# Shaping a minibinder against a PF09951 family protein

Our target was a PF09951 family protein from Actinomycetes, or possibly one domain of it. Its site offered a strand available for backbone pairing, beside a hydrophobic patch bordered by charged residues.

Target sequence: MEHIEFIPKAGACLATRNVIEQKGLVRWMVRGESQVPADNGWQIMSHIDTSDYLNDSSNWQIVDFNDLCAIEPALIGIWDMPRV

Starting minibinder, 94 residues: MKKKLSKKELLKIKKKEYKEIKKELKKFAEEIEEEEEDDEEFLKIIVNAPNDEENKEKLEKLVEKLEKKYPNFRVFAILLEPKEGYSITIYIPN

Co-folded model of the target and the binder:
């Protein structure tokens, strides 16, 4: 099976380039209000992301949440935490 | 490669390791709430601590130490209340 949908209809989220490029480990997470139905509200950050890095919007990407689950399988177990 | 332990023996070892990890996390935060899922492979620990730069550095040092000692555990910080202050949620999968 080439594509795995770990969580049906999990939607999209924001993640930093350091997470997506696997330069850092997923560490810091927050779930806010989504602005569109496809957005699940997660913001996923790595342990090396500094405040200046996070404040630069060019360091963020919209990604499929299931693609992040392939990088960090533990996200499957925590994705449905309450929104803030 | 080594001996195959029974399910009961593995669960006993896991519970001991979780207790030790919880003790280390209590040194970091004043307040811990636990949620366990029915699946024995997951343990969720909710830690309420201020999310400032000093606590982020302390958490990263603690997590680095834990991951070297227990390489099968992962620790995450979930920021639940960014507007009014910070709650850090640590999820420790099996």
């Amino acid at each position: 099976m080439e594509h795995i949908e770990f969580i049906p209809k999990a939607g999209a989220c924001l993640a930093t380039r350091n997470v997506i490029e696997q330069k850092g480990l997923v560490r810091w997470m927050v779930r806010g209000e989504s602005q569109v139905p496809a957005d699940n509200g997660w913001q996923i950050m790595s342990h090396i992301d500094t405040s200046d890095y996070l404040n630069d919007s060019s360091n963020w990407q919209i990604v499929d949440f299931n693609d992040l689950c392939a990088i960090e399988p533990a996200l499957i177990g925590i994705w449905d935490m309450p929104r803030v | 490669m080594k001996k195959k332990l029974s399910k009961k023996e593995l669960l006993k070892i896991k519970k001991k390791e979780y207790k030790e990890i919880k003790k280390e996390l209590k040194k970091f935060a004043e307040e811990i709430e636990e949620e366990e899922e029915d699946d024995e492979e997951f343990l969720k620990i909710i830690v309420n601590a201020p999310n400032d730069e000093e606590n982020k550095e302390k958490l990263e040092k603690l997590v680095e130490k834990l991951e070297k000692k227990y390489p099968n555990f992962r620790v995450f910080a979930i920021l639940l209340e960014p507007k009014e202050g910070y709650s850090i949620t640590i999820y420790i999968p099996n």

The binder's third strand paired with target Arg27 and Met29, setting Phe76 and Ile78 against the patch, while its second helix covered target Arg27 and Trp28. Both chains had an Ile78, so keep in mind that residues belong to the binder unless marked as the target's.

Every structure and outcome here came from computation, and none was measured at the bench. Each candidate was built from, and compared with, the best design so far.

## Glu53→Val + Ile78→Val + Thr89→Val

For binding to the target, Glu53→Val + Ile78→Val + Thr89→Val was predicted to be beneficial. On the fourth strand, Val89 reached target Ile78 and Met81, where threonine had made no lasting contact; a methyl plausibly suited this greasy surface better than a hydroxyl. The shorter Val78 lost target Met81, and Val53 stayed outside the interface. All three were kept.

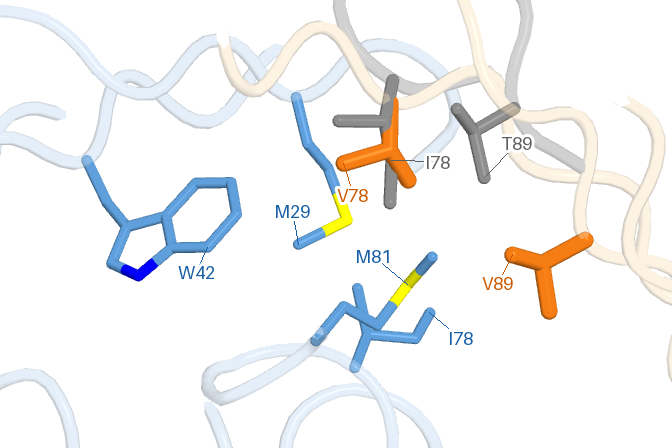
Ile78→Val + Thr89→Val, with old side chains gray, new ones orange, and target Met29, Trp42, Ile78 and Met81 blue. Here and below, any dashes link polar atoms that lie close in one sampled model; only those that persist from model to model count as bonds in the text.

## Phe76→Lys + Val78→Leu + Glu84→Asp

As for Phe76→Lys + Val78→Leu + Glu84→Asp, the binder ended up with worse predicted binding. It could not be placed reliably, leaving no new contacts to interpret. Phe76 had rested against target Val26, Ala74 and Ile78, so a charge there was one suspect. The candidate was dropped.

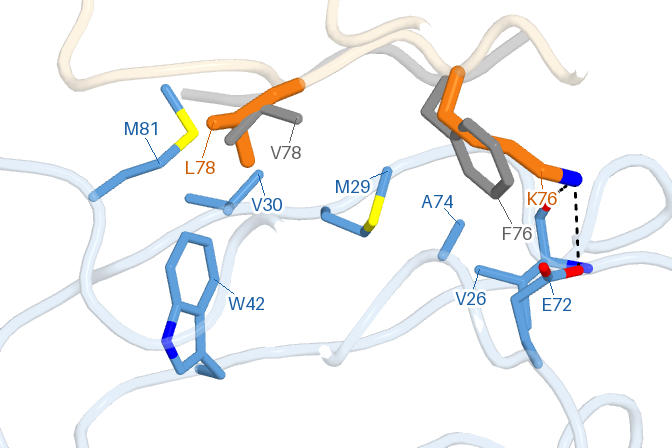
Phe76→Lys + Val78→Leu, with target Val26, Met29, Trp42 and Ala74.

## Ala77→Val + Leu79→His

With Ala77→Val + Leu79→His, the binder was predicted to hold the target more firmly. Both third-strand positions kept their backbone hydrogen bonds, and Glu81 extended the pairing at target Arg31. Valine favors strands and may have fitted target Trp28 better than alanine, though its effect was not isolated. Both were carried forward.

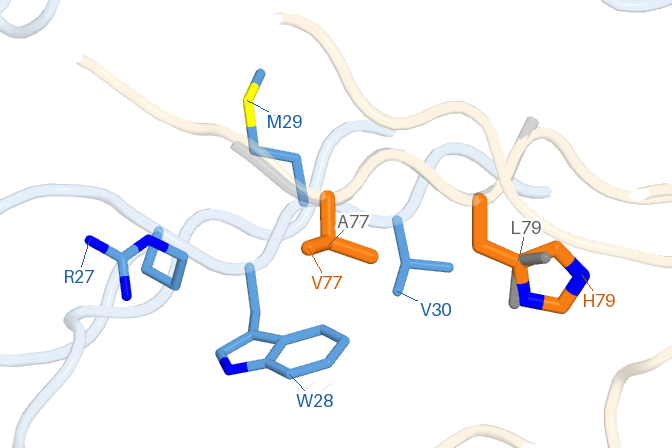
Ala77→Val + Leu79→His, with target Arg27, Trp28, Met29 and Val30.

## Leu66→Ile + Val78→Ile + Leu80→Glu

For modelled binding, Leu66→Ile + Val78→Ile + Leu80→Glu was beneficial. Leu80 had touched target Trp42, Met81 and Arg83; glutamate instead formed salt bridges with target Arg31 and Arg83, suggesting that this rim suited an acid. Ile78 stayed against target Met29 and Trp42, Phe42 joined the hydrophobic patch, and Ile66 made no lasting contact. This became the best design so far.

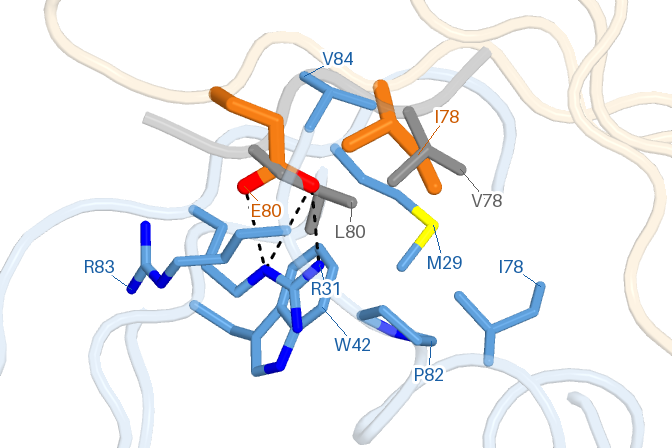
Leu80→Glu + Val78→Ile, with target Met29, Arg31, Trp42 and Arg83.

## Val63→Ala + Phe76→Lys + Glu80→Gln

As for Val63→Ala + Phe76→Lys + Glu80→Gln, predicted binding ended up far worse. Lys76 gained a salt bridge to target Glu72 but lost target Ala74, while neutral Gln80 gave up the arginine salt bridges. Ala63 still touched target Arg27. Losing the ring, the acid or both probably outweighed the new charge pair, and none was kept.

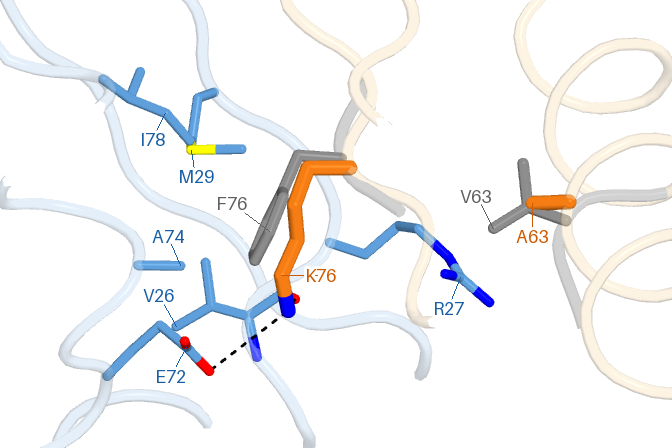
Phe76→Lys + Val63→Ala, with target Val26, Arg27, Glu72 and Ala74.

## Phe42→Tyr + Leu62→Val

With Phe42→Tyr + Leu62→Val, the binder was expected to hold the target about as firmly. On the second strand, Phe42 had met target Gly77, Ile78 and Met81; tyrosine retained only the methionine, at little apparent cost. Position 62 stayed off the interface. The best design so far stood.

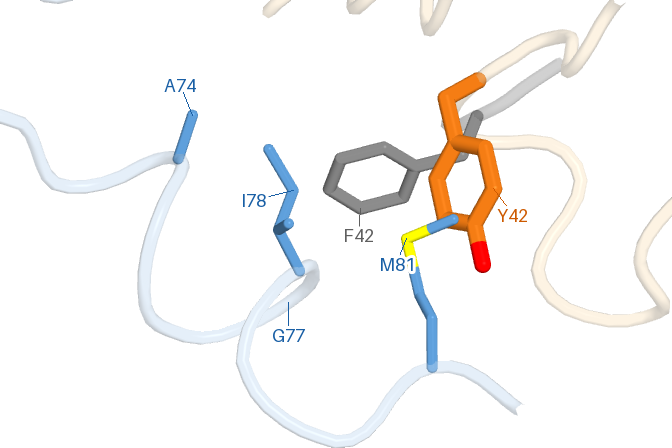
Phe42→Tyr, with target Ala74, Gly77, Ile78 and Met81.

## Leu11→Glu + Lys56→Arg + Tyr91→His

For computed binding, Leu11→Glu + Lys56→Arg + Tyr91→His was beneficial. Arg56 lay against target Trp28 and His91 against target Ala74, just as their predecessors had, and Glu11 in the first helix had no steady partner. The contacts did not explain the gain, but all three were retained.

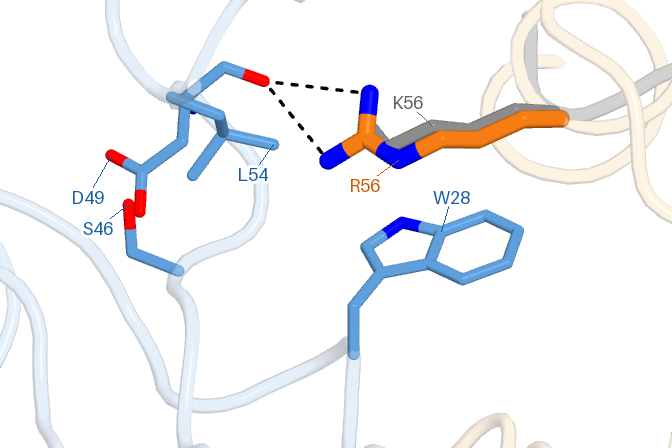
Lys56→Arg, with target Trp28, Ser46, Asp49 and Leu54.

## Glu37→Ile + Glu41→Asn + Arg56→Lys

As for Glu37→Ile + Glu41→Asn + Arg56→Lys, the binder ended up binding better in the prediction. Loop residue Glu37 had only grazed target Met81, whereas isoleucine settled against it, perhaps extending the hydrophobic interface. Asn41 made no lasting contact, and the restored Lys56 still met target Trp28, suggesting arginine was dispensable. All three went forward.

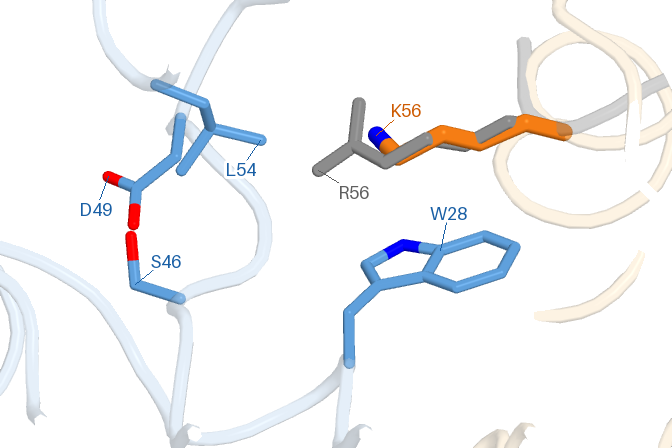
Arg56→Lys, with target Trp28, Ser46, Asp49 and Leu54.

## Glu17→Leu + Val53→Glu + Ser87→Asn

With Glu17→Leu + Val53→Glu + Ser87→Asn, the modelled binder held the target about as firmly as before. In the second helix, Glu53 gained a hydrogen bond to target Ser51 while Glu60 lost packing against target Arg27 and His47, possibly an even trade. Leu17 stayed clear, and position 87 still only brushed target Val84. None was adopted.

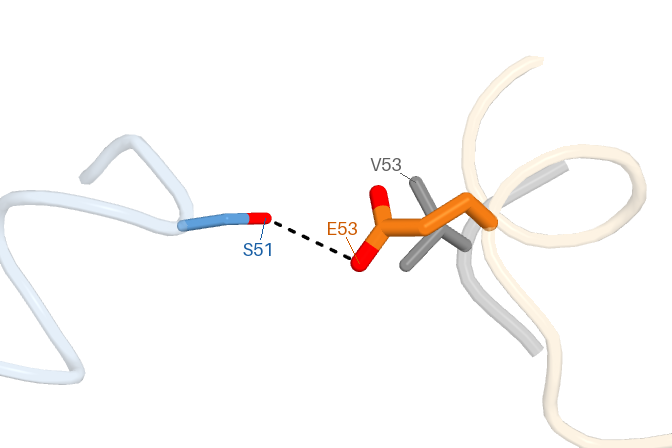
Val53→Glu, with target Ser51.

## Leu10→Lys + Phe42→Tyr + Pro82→Gly

For binding to the target, Leu10→Lys + Phe42→Tyr + Pro82→Gly was computed to be detrimental. Tyr42 kept most of the ring's contacts and added hydrogen bonds to the backbone of target Ala74 and Gly77. Since tyrosine had been tolerated earlier, the cost may have come from a looser loop at Gly82 or a disturbed helix at Lys10, neither in steady contact with the target. The candidate was set aside.

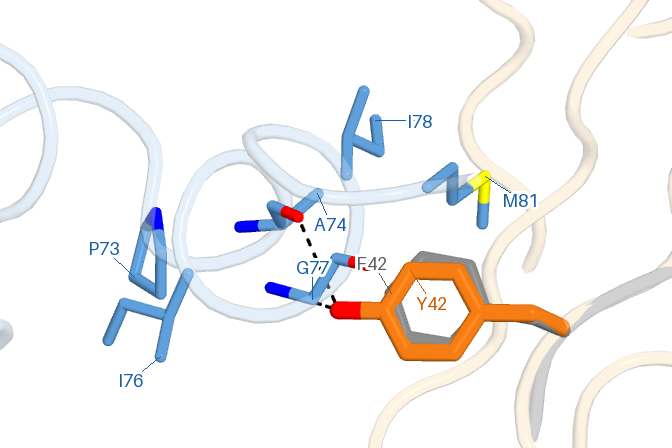
Phe42→Tyr, with target Ala74, Gly77, Ile78 and Met81.

## Glu35→Asn + Lys56→Asp + Ile78→Phe

As for Glu35→Asn + Lys56→Asp + Ile78→Phe, expected binding ended up worse. Phe78 kept target Met29 and Trp42 and added target Ile78, Asp56 remained on target Trp28, and Asn35 lost a glancing touch on target Val84. The ring may have been too bulky, or aspartate a poor partner for tryptophan, but the contacts did not settle it. Nothing was kept.

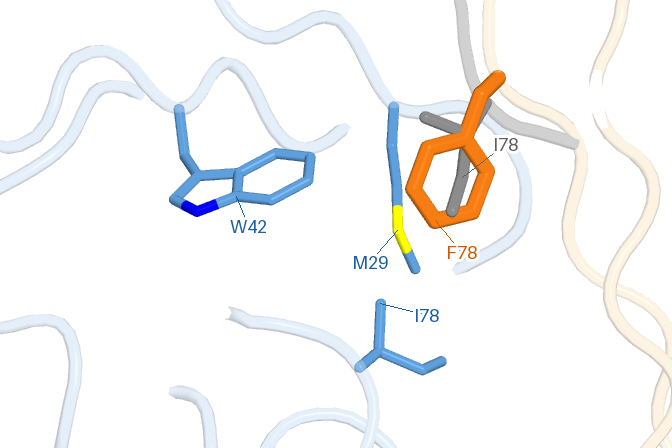
Ile78→Phe, with target Met29, Trp42 and Ile78.

## Phe76→Leu + Val77→Ile + His79→Phe

With Phe76→Leu + Val77→Ile + His79→Phe, the binder was predicted to hold the target far less firmly. Leu76 no longer reached target Glu72 or Ile78. Phe79 touched target Trp28 and Val30 but lost backbone pairing with target Arg31, while Ile77 added contact with target Arg27. The new packing apparently could not offset a less filled patch and reduced pairing, and the candidate was discarded.

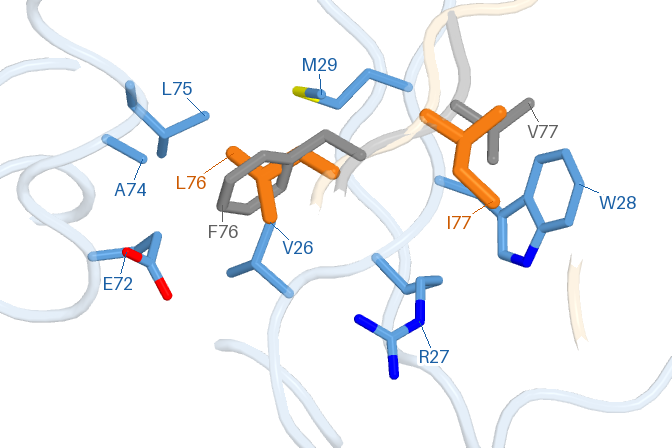
Phe76→Leu + Val77→Ile, with target Val26, Arg27, Trp28, Met29 and Glu72.

## Glu35→Phe + Val77→Glu + His91→Tyr

For predicted binding, Glu35→Phe + Val77→Glu + His91→Tyr was strongly detrimental. Glu77 added a salt bridge to target Arg27, and Tyr91 a hydrogen bond to target Glu72, while Phe35 found no partner. Yet Phe42 lost target Gly77, Ile78 and Met81. A charge within the paired strand may have shifted the binder away from the patch. These substitutions were dropped.

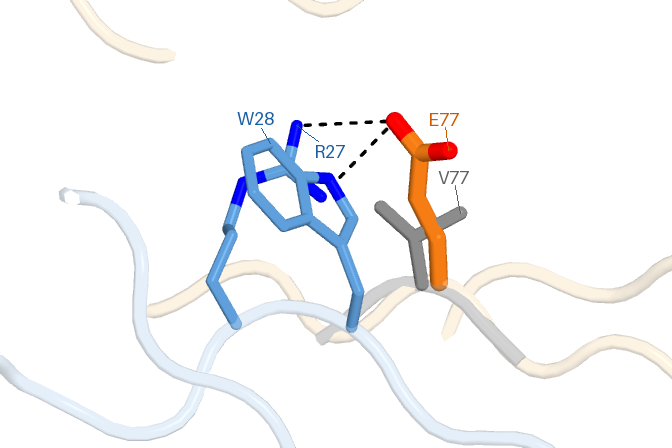
Val77→Glu, with target Arg27 and Trp28.

## Arg74→Leu + Val77→Asp + Glu80→Asn

As for Arg74→Leu + Val77→Asp + Glu80→Asn, computed binding ended up far worse. No reliable arrangement of the complex emerged. Arg74 had formed a salt bridge with target Glu72, Glu80 another with target Arg31, and Val77 had leaned on target Trp28. Removing those charges and introducing aspartate, a poor strand former, plausibly undermined the whole third strand. None went forward.

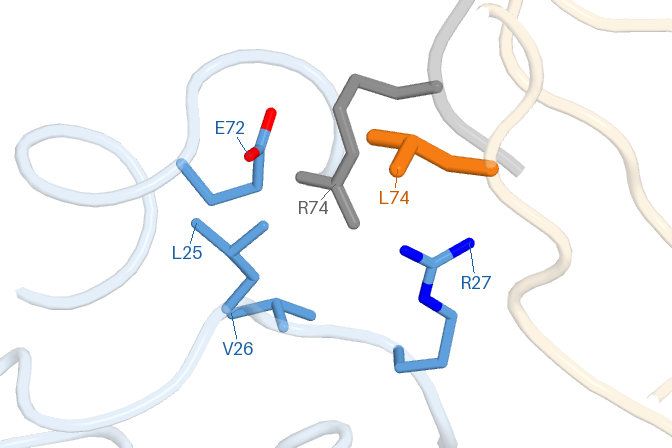
Arg74→Leu, with target Leu25, Val26, Arg27 and Glu72.

## Phe42→Leu + Arg74→Lys + Tyr86→Gln

With Phe42→Leu + Arg74→Lys + Tyr86→Gln, the modelled binder held the target much less firmly. Leu42 retained only target Gly77 from the patch. Lys74 preserved the salt bridge to target Glu72 but lost target Leu25 and the hydrogen bond to target Val26, and Gln86 let go of target Trp28. Side-chain shape seemed to matter beyond charge or greasiness. The candidate was rejected.

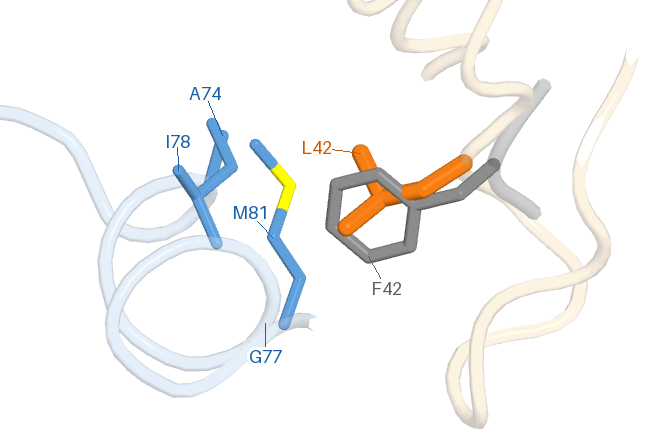
Phe42→Leu, with target Ala74, Gly77, Ile78 and Met81.

## Val77→Lys + Glu81→Ile

For binding to the target, Val77→Lys + Glu81→Ile was predicted to be highly detrimental. Both positions kept their contacts, but Leu59 lost target Trp28, and Glu60 lost its hydrogen bond to that tryptophan and its packing against target Arg27. The long, charged lysine may have displaced the second helix. Neither substitution was kept.

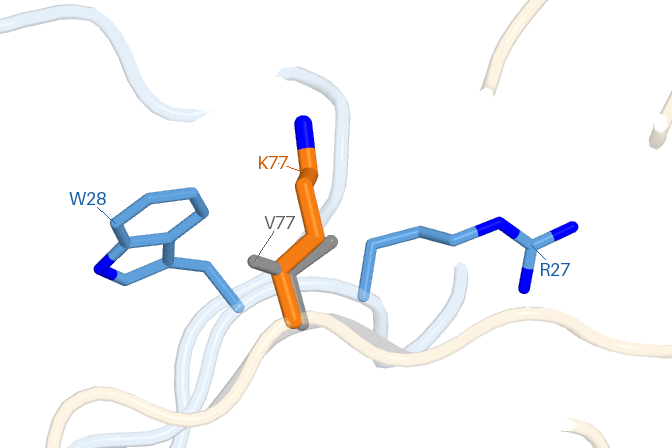
Val77→Lys, with target Arg27 and Trp28.

## The design and its interface

The overall best was the candidate that introduced Glu37→Ile + Glu41→Asn + Arg56→Lys. It also carried Glu11, Val53, Ile66, Val77, His79, Glu80, Val89 and His91. Its interface was confidently modelled, and its predicted binding was far better than the starting design's.

Final sequence: MKKKLSKKELEKIKKKEYKEIKKELKKFAEEIEEEEIDDENFLKIIVNAPNDVENKEKLEKLVEKIEKKYPNFRVFVIHEEPKEGYSIVIHIPN

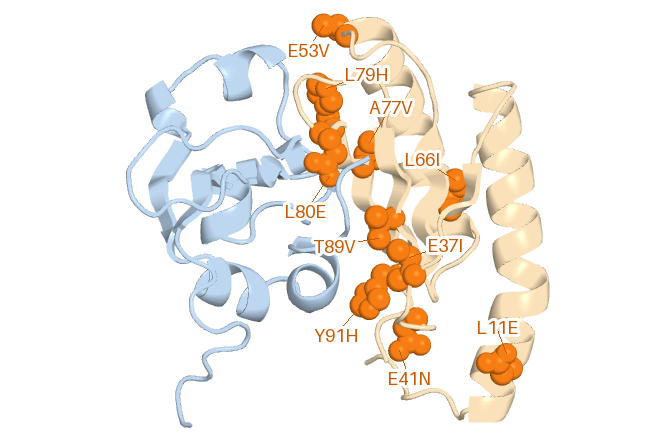
The final complex, with the target pale blue, the binder pale orange and side chains that differ from the start as orange spheres.

So what did this target want? Substitutions came in groups, making each positional lesson an inference. The predictions favored a strand paired with target Arg27, Met29 and Arg31, carrying phenylalanine at 76, compact valine at 77, isoleucine or valine at 78, and histidine at 79. Complementary charges flanked that core, with Arg74 facing target Glu72 and Glu80 facing target Arg31.

They also favored hydrophobic cover around target Ile78 and Met81, from Ile37, Val89 and an aromatic ring at 42, while Lys56, Leu59, Glu60 and Tyr86 surrounded target Trp28. They disfavored candidates that put either charge at 77, removed the ring at 42 or 76, or neutralized Glu80. Above all, they favored preserving backbone pairing and hydrophobic packing over gaining a salt bridge at their expense.